Designing a minibinder against the phosphocarrier protein NPr

The surface this binder covers on NPr, a phosphocarrier protein from Tautonia, is made of two helices and the loops beside them. Greasy leucine, isoleucine and methionine side chains lie among polar groups, with a tyrosine, a histidine and several charged residues nearby.

The target sequence, which may be one domain of the protein: MPSDLRDPRHPAAPPGGRRRTGPPMSQDPHLARRRVEITNAYGLHLRPAEKFVGLAGRFVAEVRVRHEGREFNGKSILDLMSLAAECGTWLEVEALGPDAEAAVAALAELVAARFGEEANPAPCPPPATDPGPAGGLRP

The starting binder, a helical design of 87 residues: EFDEFDKLIKYLKKKGKKYLADILEYLKELVEKLDNDDDHKIDSDQLDQLIKVFKKFKKKMGKEDPEEAEFLEMLIEILEFIKKKLK

Folding the sequences together gives this model.
Amino acid sequence: MPSDLRDPRHPAAPPGGRRRTGPPMSQDPHLARRRVEITNAYGLHLRPAEKFVGLAGRFVAEVRVRHEGREFNGKSILDLMSLAAECGTWLEVEALGPDAEAAVAALAELVAARFGEEANPAPCPPPATDPGPAGGLRP
Amino acid sequence: EFDEFDKLIKYLKKKGKKYLADILEYLKELVEKLDNDDDHKIDSDQLDQLIKVFKKFKKKMGKEDPEEAEFLEMLIEILEFIKKKLK
């Protein structure tokens, strides 16, 4: 397709001023989506599900979670737990409503922060060198 | 039995565990449907899924979070009671 160089004789030479009031680069603010990965070791068990629902409930938007063609109500703790997402699971978080972008962003941050479960919720102890740390019960 | 639900729900709310109390409220409603002969309004497949999921997480959390595992066990027992009554 030879519109390769966009024909320099034919540039978008908008003489009549600016016609790009800047269609938003973002999508419809009433619908937002984000793919997230569950990376906390025990997955979407009761505590993470509780945190997810509690956060989702702060937004007016409907919140849906999708996985492998199934849809779950992101404001229902039982529905989310029935999803049984394990570590390594990718989910799609979707929000529909006036604060959809804020809802998706907040929920994605919660998932990325592993629902506040710390770096070693299920440590795999290194098999090697265990020199007996001098003070360490736990950090 | 019905009094035990209300006592536990009230206790959880006093402890600031609102979402755990909400789960018990839902289960209490299912039991009420059984008592009022409204069991046709209970989705048996959903019960089976919840039981399966709760058993899975109870096993995972038994060492890492025994309090959650105990709560999940209680939920499993209630769900299995409801399922048994649907038979």

Every structure and binding effect here comes from computation, and none from measurement. Each candidate is built on the running best and compared with it, beginning with the starting design.

1. Threonine in place of the binder's Phe57 is predicted to impair binding. The phenyl ring, on the binder's third helix, lies against the target's Leu44, His45, Met81 and Ala84. Threonine touches His45 and Leu46 instead, hydrogen bonding to the first and to the backbone of the second. The binder shifts, and its Tyr19 leaves the target's Val53 and Gly54. The new bonds apparently do not repay the lost nonpolar contact.

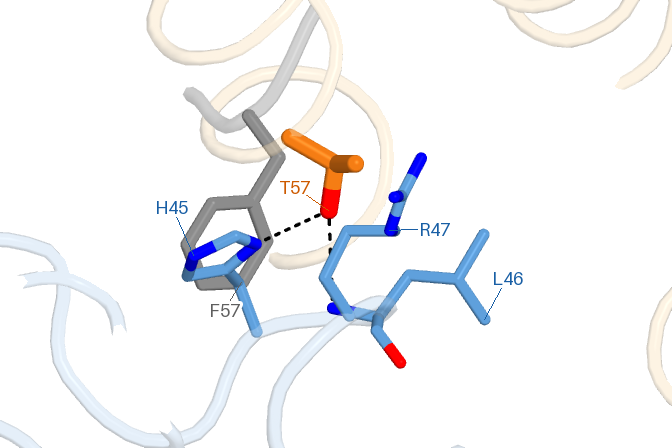
Threonine (orange) in place of Phe57 (gray) near the target's His45, Leu46 and Arg47 (blue), with the old binder laid onto the new pose. These views use one predicted model apiece and draw its polar contacts as dashes; the text goes by what most predictions agree on, which may be fewer bonds.

2. Leucine in place of the binder's Phe57 is predicted to impair binding severely, and the complex has no reliable arrangement. Leucine is hydrophobic too, but smaller and not flat. In this design, it may cover too little of the patch between the target's His45 and Met81.

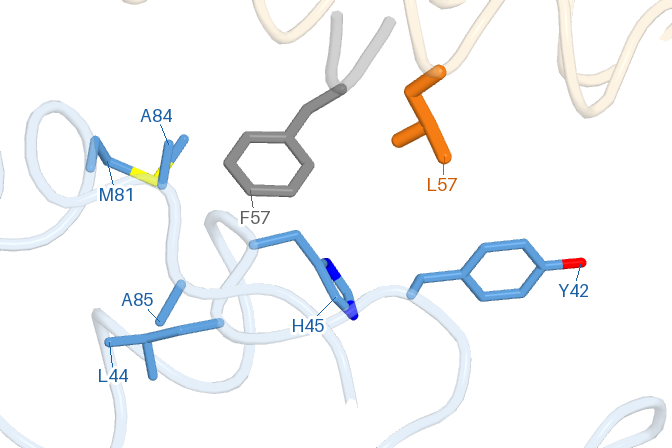
Leucine in place of Phe57, with the target's Tyr42, Leu44, His45, Met81, Ala84 and Ala85.

3. With isoleucine in place of the binder's Leu50, predicted binding is impaired. Leucine reaches from the third helix to the target's Leu78, while isoleucine makes no lasting contact, and the binder's Tyr19 again loses the target's Val53 and Gly54. The two side chains are the same size, so branching closer to the backbone is the likely problem.

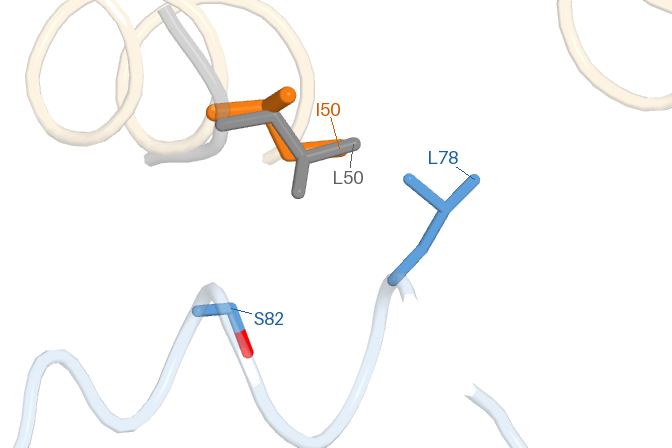
Isoleucine in place of Leu50, beside the target's Leu78 and Ser82.

4. Arginine in place of the binder's Lys56, together with alanine in place of its Leu72, is predicted to impair binding sharply. Lys56 forms a salt bridge with the target's Glu86, and Leu72, on the fourth helix, only grazes Met81. The candidate cannot be placed with confidence. Arginine keeps the charge in a different shape, and alanine might loosen the binder's core, but the effects cannot be separated.

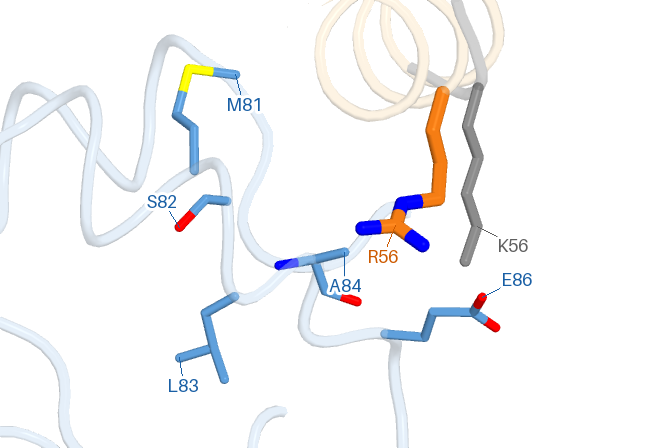
Arginine in place of Lys56, laid onto the earlier design's pose near the target's Met81, Ser82, Leu83, Ala84 and Glu86.

5. This candidate has histidine in place of the binder's Phe54 and valine in place of its Phe57, and the pair is predicted to impair binding greatly. Phe54 rests on the target's Leu78 and Met81, and Phe57 also meets Met81. No dependable pose remains. Making one ring polar and removing the other plausibly strips the cover from that methionine, though either change could dominate.

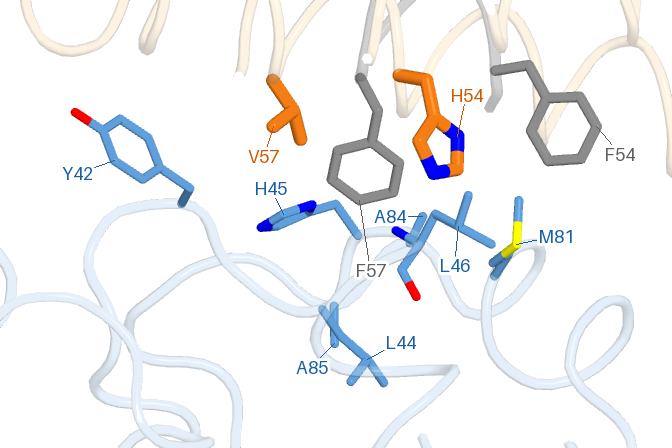
Valine in place of Phe57 and histidine in place of Phe54, with the target's Tyr42, Leu44, His45, Leu46, Met81, Ala84 and Ala85.

6. Aspartate in place of the binder's Glu68 is predicted to impair binding heavily, leaving the pose uncertain. From the fourth helix, glutamate lies along the target's His45 and Leu46 and hydrogen bonds to the histidine and the leucine's backbone. Aspartate has the same charge but is one carbon shorter, probably too short to reach both.

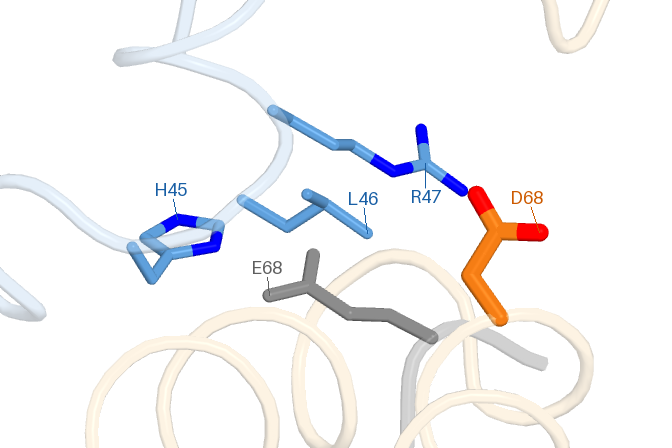
Aspartate in place of Glu68, laid onto the earlier design's pose by the target's His45, Leu46 and Arg47.

7. Leucine in place of the binder's Glu68 is also predicted to impair binding severely, with no trustworthy pose. Leucine could offer a greasy surface to the target's Leu46, but its side chain cannot hydrogen bond. Taken with the aspartate result, this suggests the site needs both glutamate's reach and its polar tip.

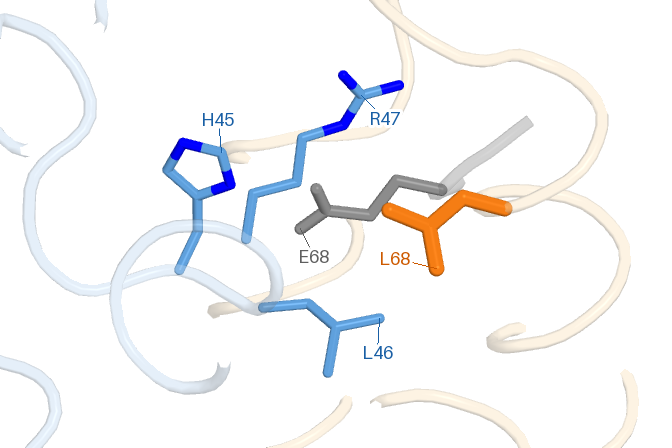
Leucine in place of Glu68, laid onto the earlier design's pose by the target's His45, Leu46 and Arg47.

8. Glutamine in place of the binder's Leu20, with valine in place of its Met61, is predicted to improve binding. On the second helix, glutamine keeps leucine's contact with the target's Leu46 and adds a hydrogen bond to Glu50. Valine touches Tyr42 and His45, as methionine does, while the binder's Gln49 stops pressing against Ser82. An amide suits a spot where greasy surface meets charge, but neither change is tested alone. Both carry forward in the new running best.

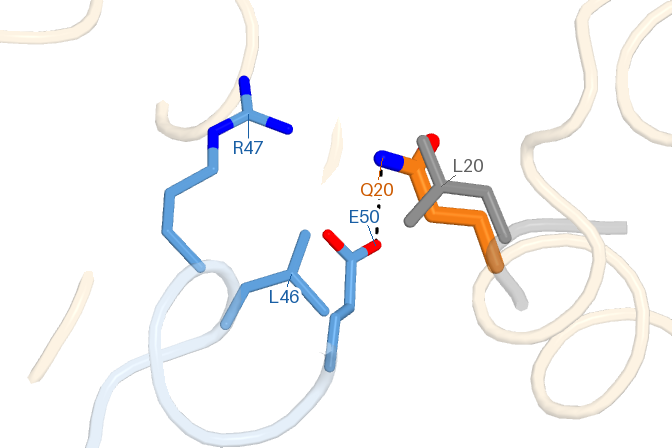
Glutamine in place of Leu20, near the target's Leu46, Arg47 and Glu50.

9. Leucine in place of the binder's Val53 is predicted to impair binding drastically. Valine sits on the third helix against the target's small Ser82 and Ala84. With leucine there is no convincing docked position, perhaps because the helices approach too closely here to admit a longer side chain.

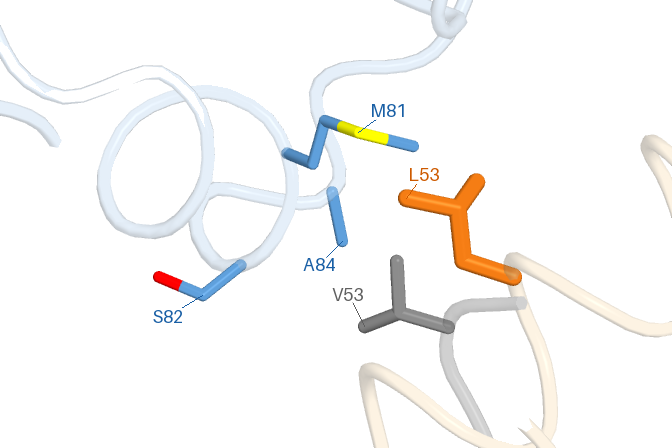
Leucine in place of the binder's Val53, with the target's Met81, Ser82 and Ala84.

10. With glutamate in place of the binder's Lys60, predicted binding is badly impaired and the pose is unreliable. In the running best, this third-helix lysine lies against the target's Tyr42 and forms a salt bridge with Glu86. Reversing its charge would likely turn that attraction into repulsion.

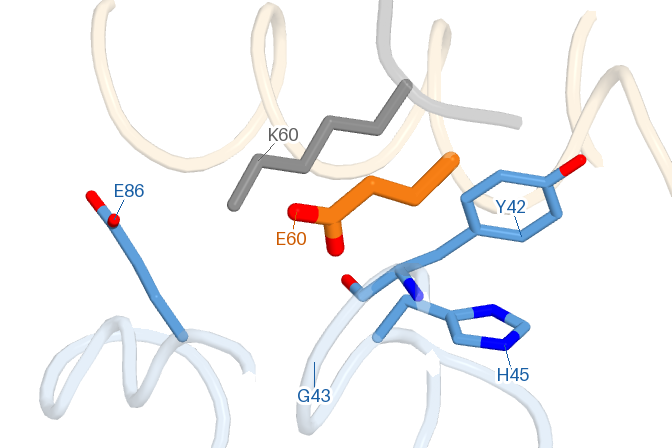
Glutamate in place of Lys60, laid onto the earlier design's pose near the target's Tyr42, Gly43, His45 and Glu86.

11. Histidine in place of the binder's Val53 is predicted to impair binding by a wide margin. The close fit against the target's Ser82 and Ala84 gives way to an unresolved pose. Histidine and leucine differ in polarity but are both larger than valine, so crowding is the simplest explanation for both results.

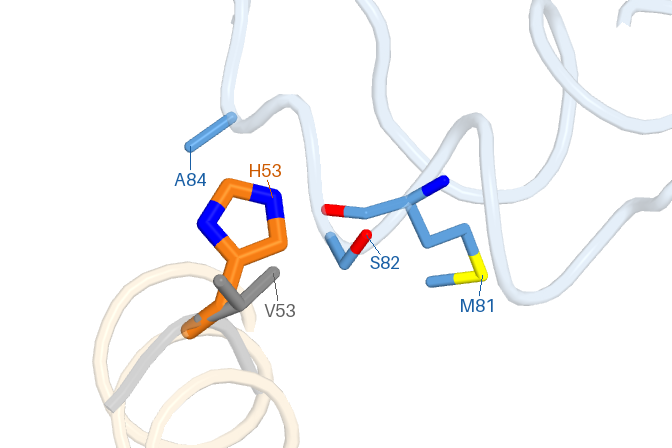
Histidine in place of the binder's Val53, with the target's Met81, Ser82 and Ala84.

12. Arginine in place of the binder's Glu64, plus methionine in place of its Leu72, is predicted to impair binding. Arginine keeps the contact with the target's Tyr42 and adds a hydrogen bond to it, and methionine settles against Leu46 and Met81, where leucine only brushes the latter. Meanwhile the binder's Gln20 loses its bond to Glu50. That loss may matter, but the contacts do not clearly explain the result or single out either change.

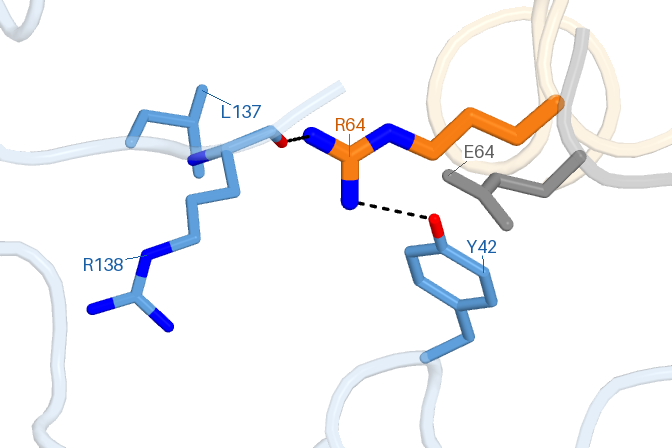
Arginine in place of Glu64, with the target's Tyr42, Leu137 and Arg138.

13. Valine in place of the binder's Tyr19 is predicted to impair binding. The tyrosine stretches from the second helix across the target's Glu50, Val53, Gly54 and Ile77, whereas valine reaches only Glu50 and Ile77. The binder's Glu68 gains a hydrogen bond to the backbone of Arg47, which seems not to compensate. A broad ring probably suits the flat surface that a glycine leaves exposed.

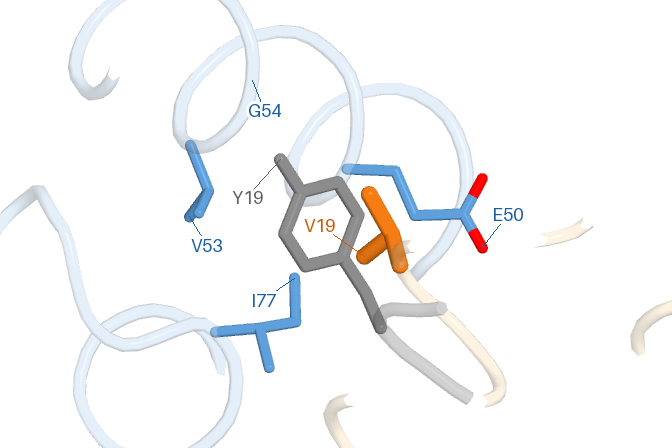
Valine in place of Tyr19, against the target's Glu50, Val53, Gly54 and Ile77.

14. Histidine in place of the binder's Gln49 is predicted to improve binding. Both side chains hydrogen bond from the third helix to the backbone of the target's Ser82, but histidine also leans on that serine, restoring a contact lost in candidate 8. Its rigid ring plausibly provides the bond and a close fit together. The change joins Gln20 and Val61 in the running best.

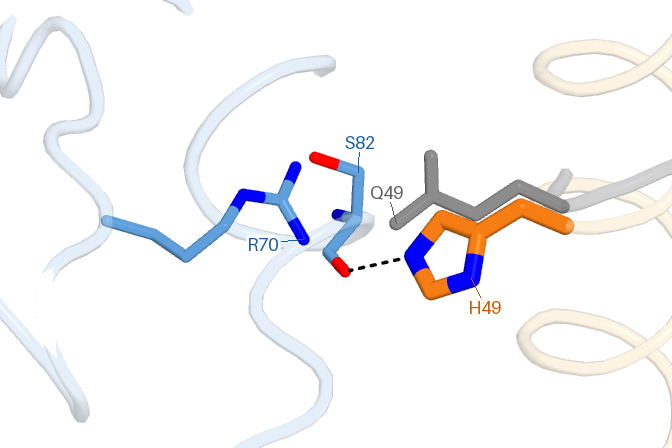
Histidine in place of Gln49, near the target's Arg70 and Ser82.

15. Methionine in place of the binder's Lys17 and tyrosine in place of its Glu64 leave predicted binding about the same. Position 17, in a loop, has no stable contact with the target either way. Tyrosine keeps the contact with the target's Tyr42 and reaches Glu117, but the binder's Lys60 comes away from Tyr42. Gain and loss may cancel, and neither change is kept.

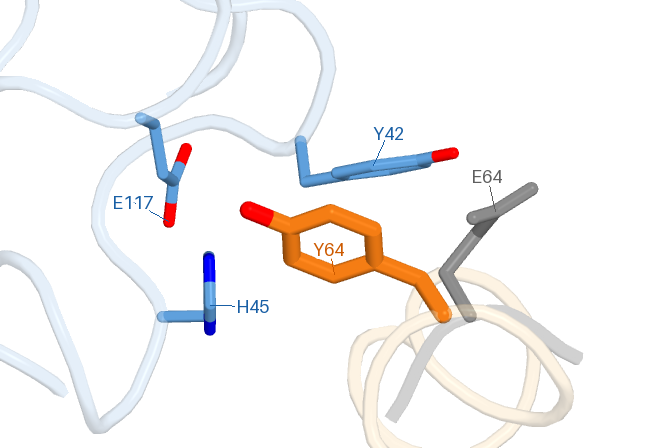
Tyrosine in place of Glu64, with the target's Tyr42, His45 and Glu117.

16. Leucine in place of the binder's Ile23, along with leucine in place of its Phe57, has little effect on predicted binding. Leu23, on the second helix, meets the target's Ile77 and Leu78 just as isoleucine does. Leu57 holds His45 and Ala84 but gives up Leu44 and Met81. The contacts do not explain why this is tolerated when candidate 2 fares so poorly. Leu23 or the changes kept since then may compensate, so the need for the ring seems to depend on its surroundings. The running best stays as it is.

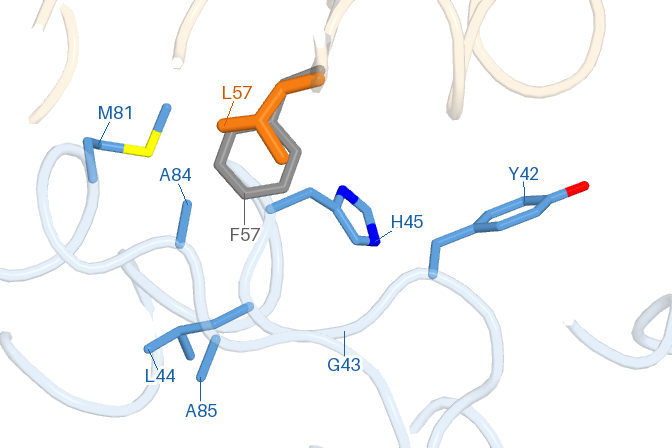
Leucine in place of Phe57, with the target's Tyr42, Gly43, Leu44, His45, Met81, Ala84 and Ala85.

17. Methionine in place of the binder's His49, combined with glutamate in place of its Lys60, is predicted to impair binding severely, and no credible pose emerges. Methionine cannot supply histidine's hydrogen bond to the target's Ser82, and glutamate removes the positive partner for Glu86. Since Glu60 alone gives a similarly large setback in candidate 10, this says little about methionine.

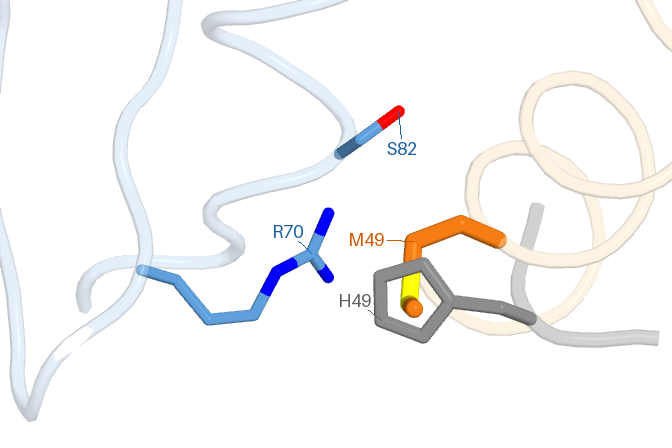
Methionine in place of His49, near the target's Arg70 and Ser82.

The overall best is candidate 14, which carries Gln20, His49 and Val61 and is predicted to bind far better than the starting design. Its interface is modelled with confidence, although the hydrogen bond from Gln20 to the target's Glu50 is absent from the final model.

Its sequence: EFDEFDKLIKYLKKKGKKYQADILEYLKELVEKLDNDDDHKIDSDQLDHLIKVFKKFKKKVGKEDPEEAEFLEMLIEILEFIKKKLK

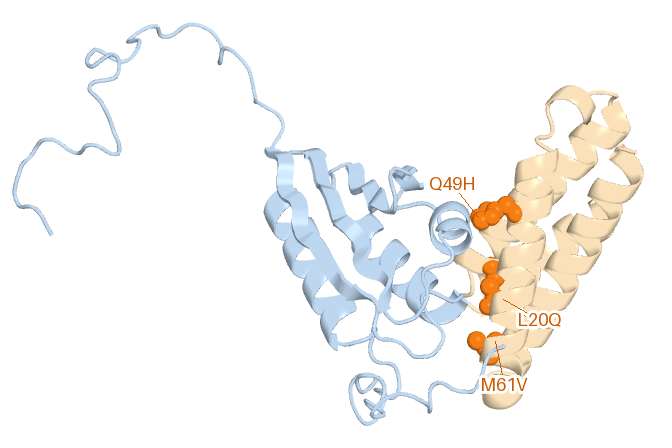
The whole final complex, with the target pale blue, the binder pale orange and the side chains that differ from the start as orange spheres.

The predictions favor a binder that covers this target's nonpolar surface with well-fitted side chains. That means a broad ring at binder position 19 over the target's Val53 and Gly54, leucine at 50 against Leu78, and a compact valine at 53 beside Ala84. Phenylalanines at 54 and 57 cover Met81, with leucine at 57 tolerated in only one setting.

Around that center, the predictions favor precise polar partners: glutamate at binder position 68 for the target's His45, Leu46 backbone and Arg47, histidine at 49 for Ser82, and lysines at 56 and 60 for Glu86, with clearer evidence for 60. Glutamine at 20 and valine at 61 are supported only as a pair. The changes to avoid are extra bulk at 53, isoleucine at 50, a small side chain at 19 or 57, a negative charge at 60, and a shorter or nonpolar residue at 68.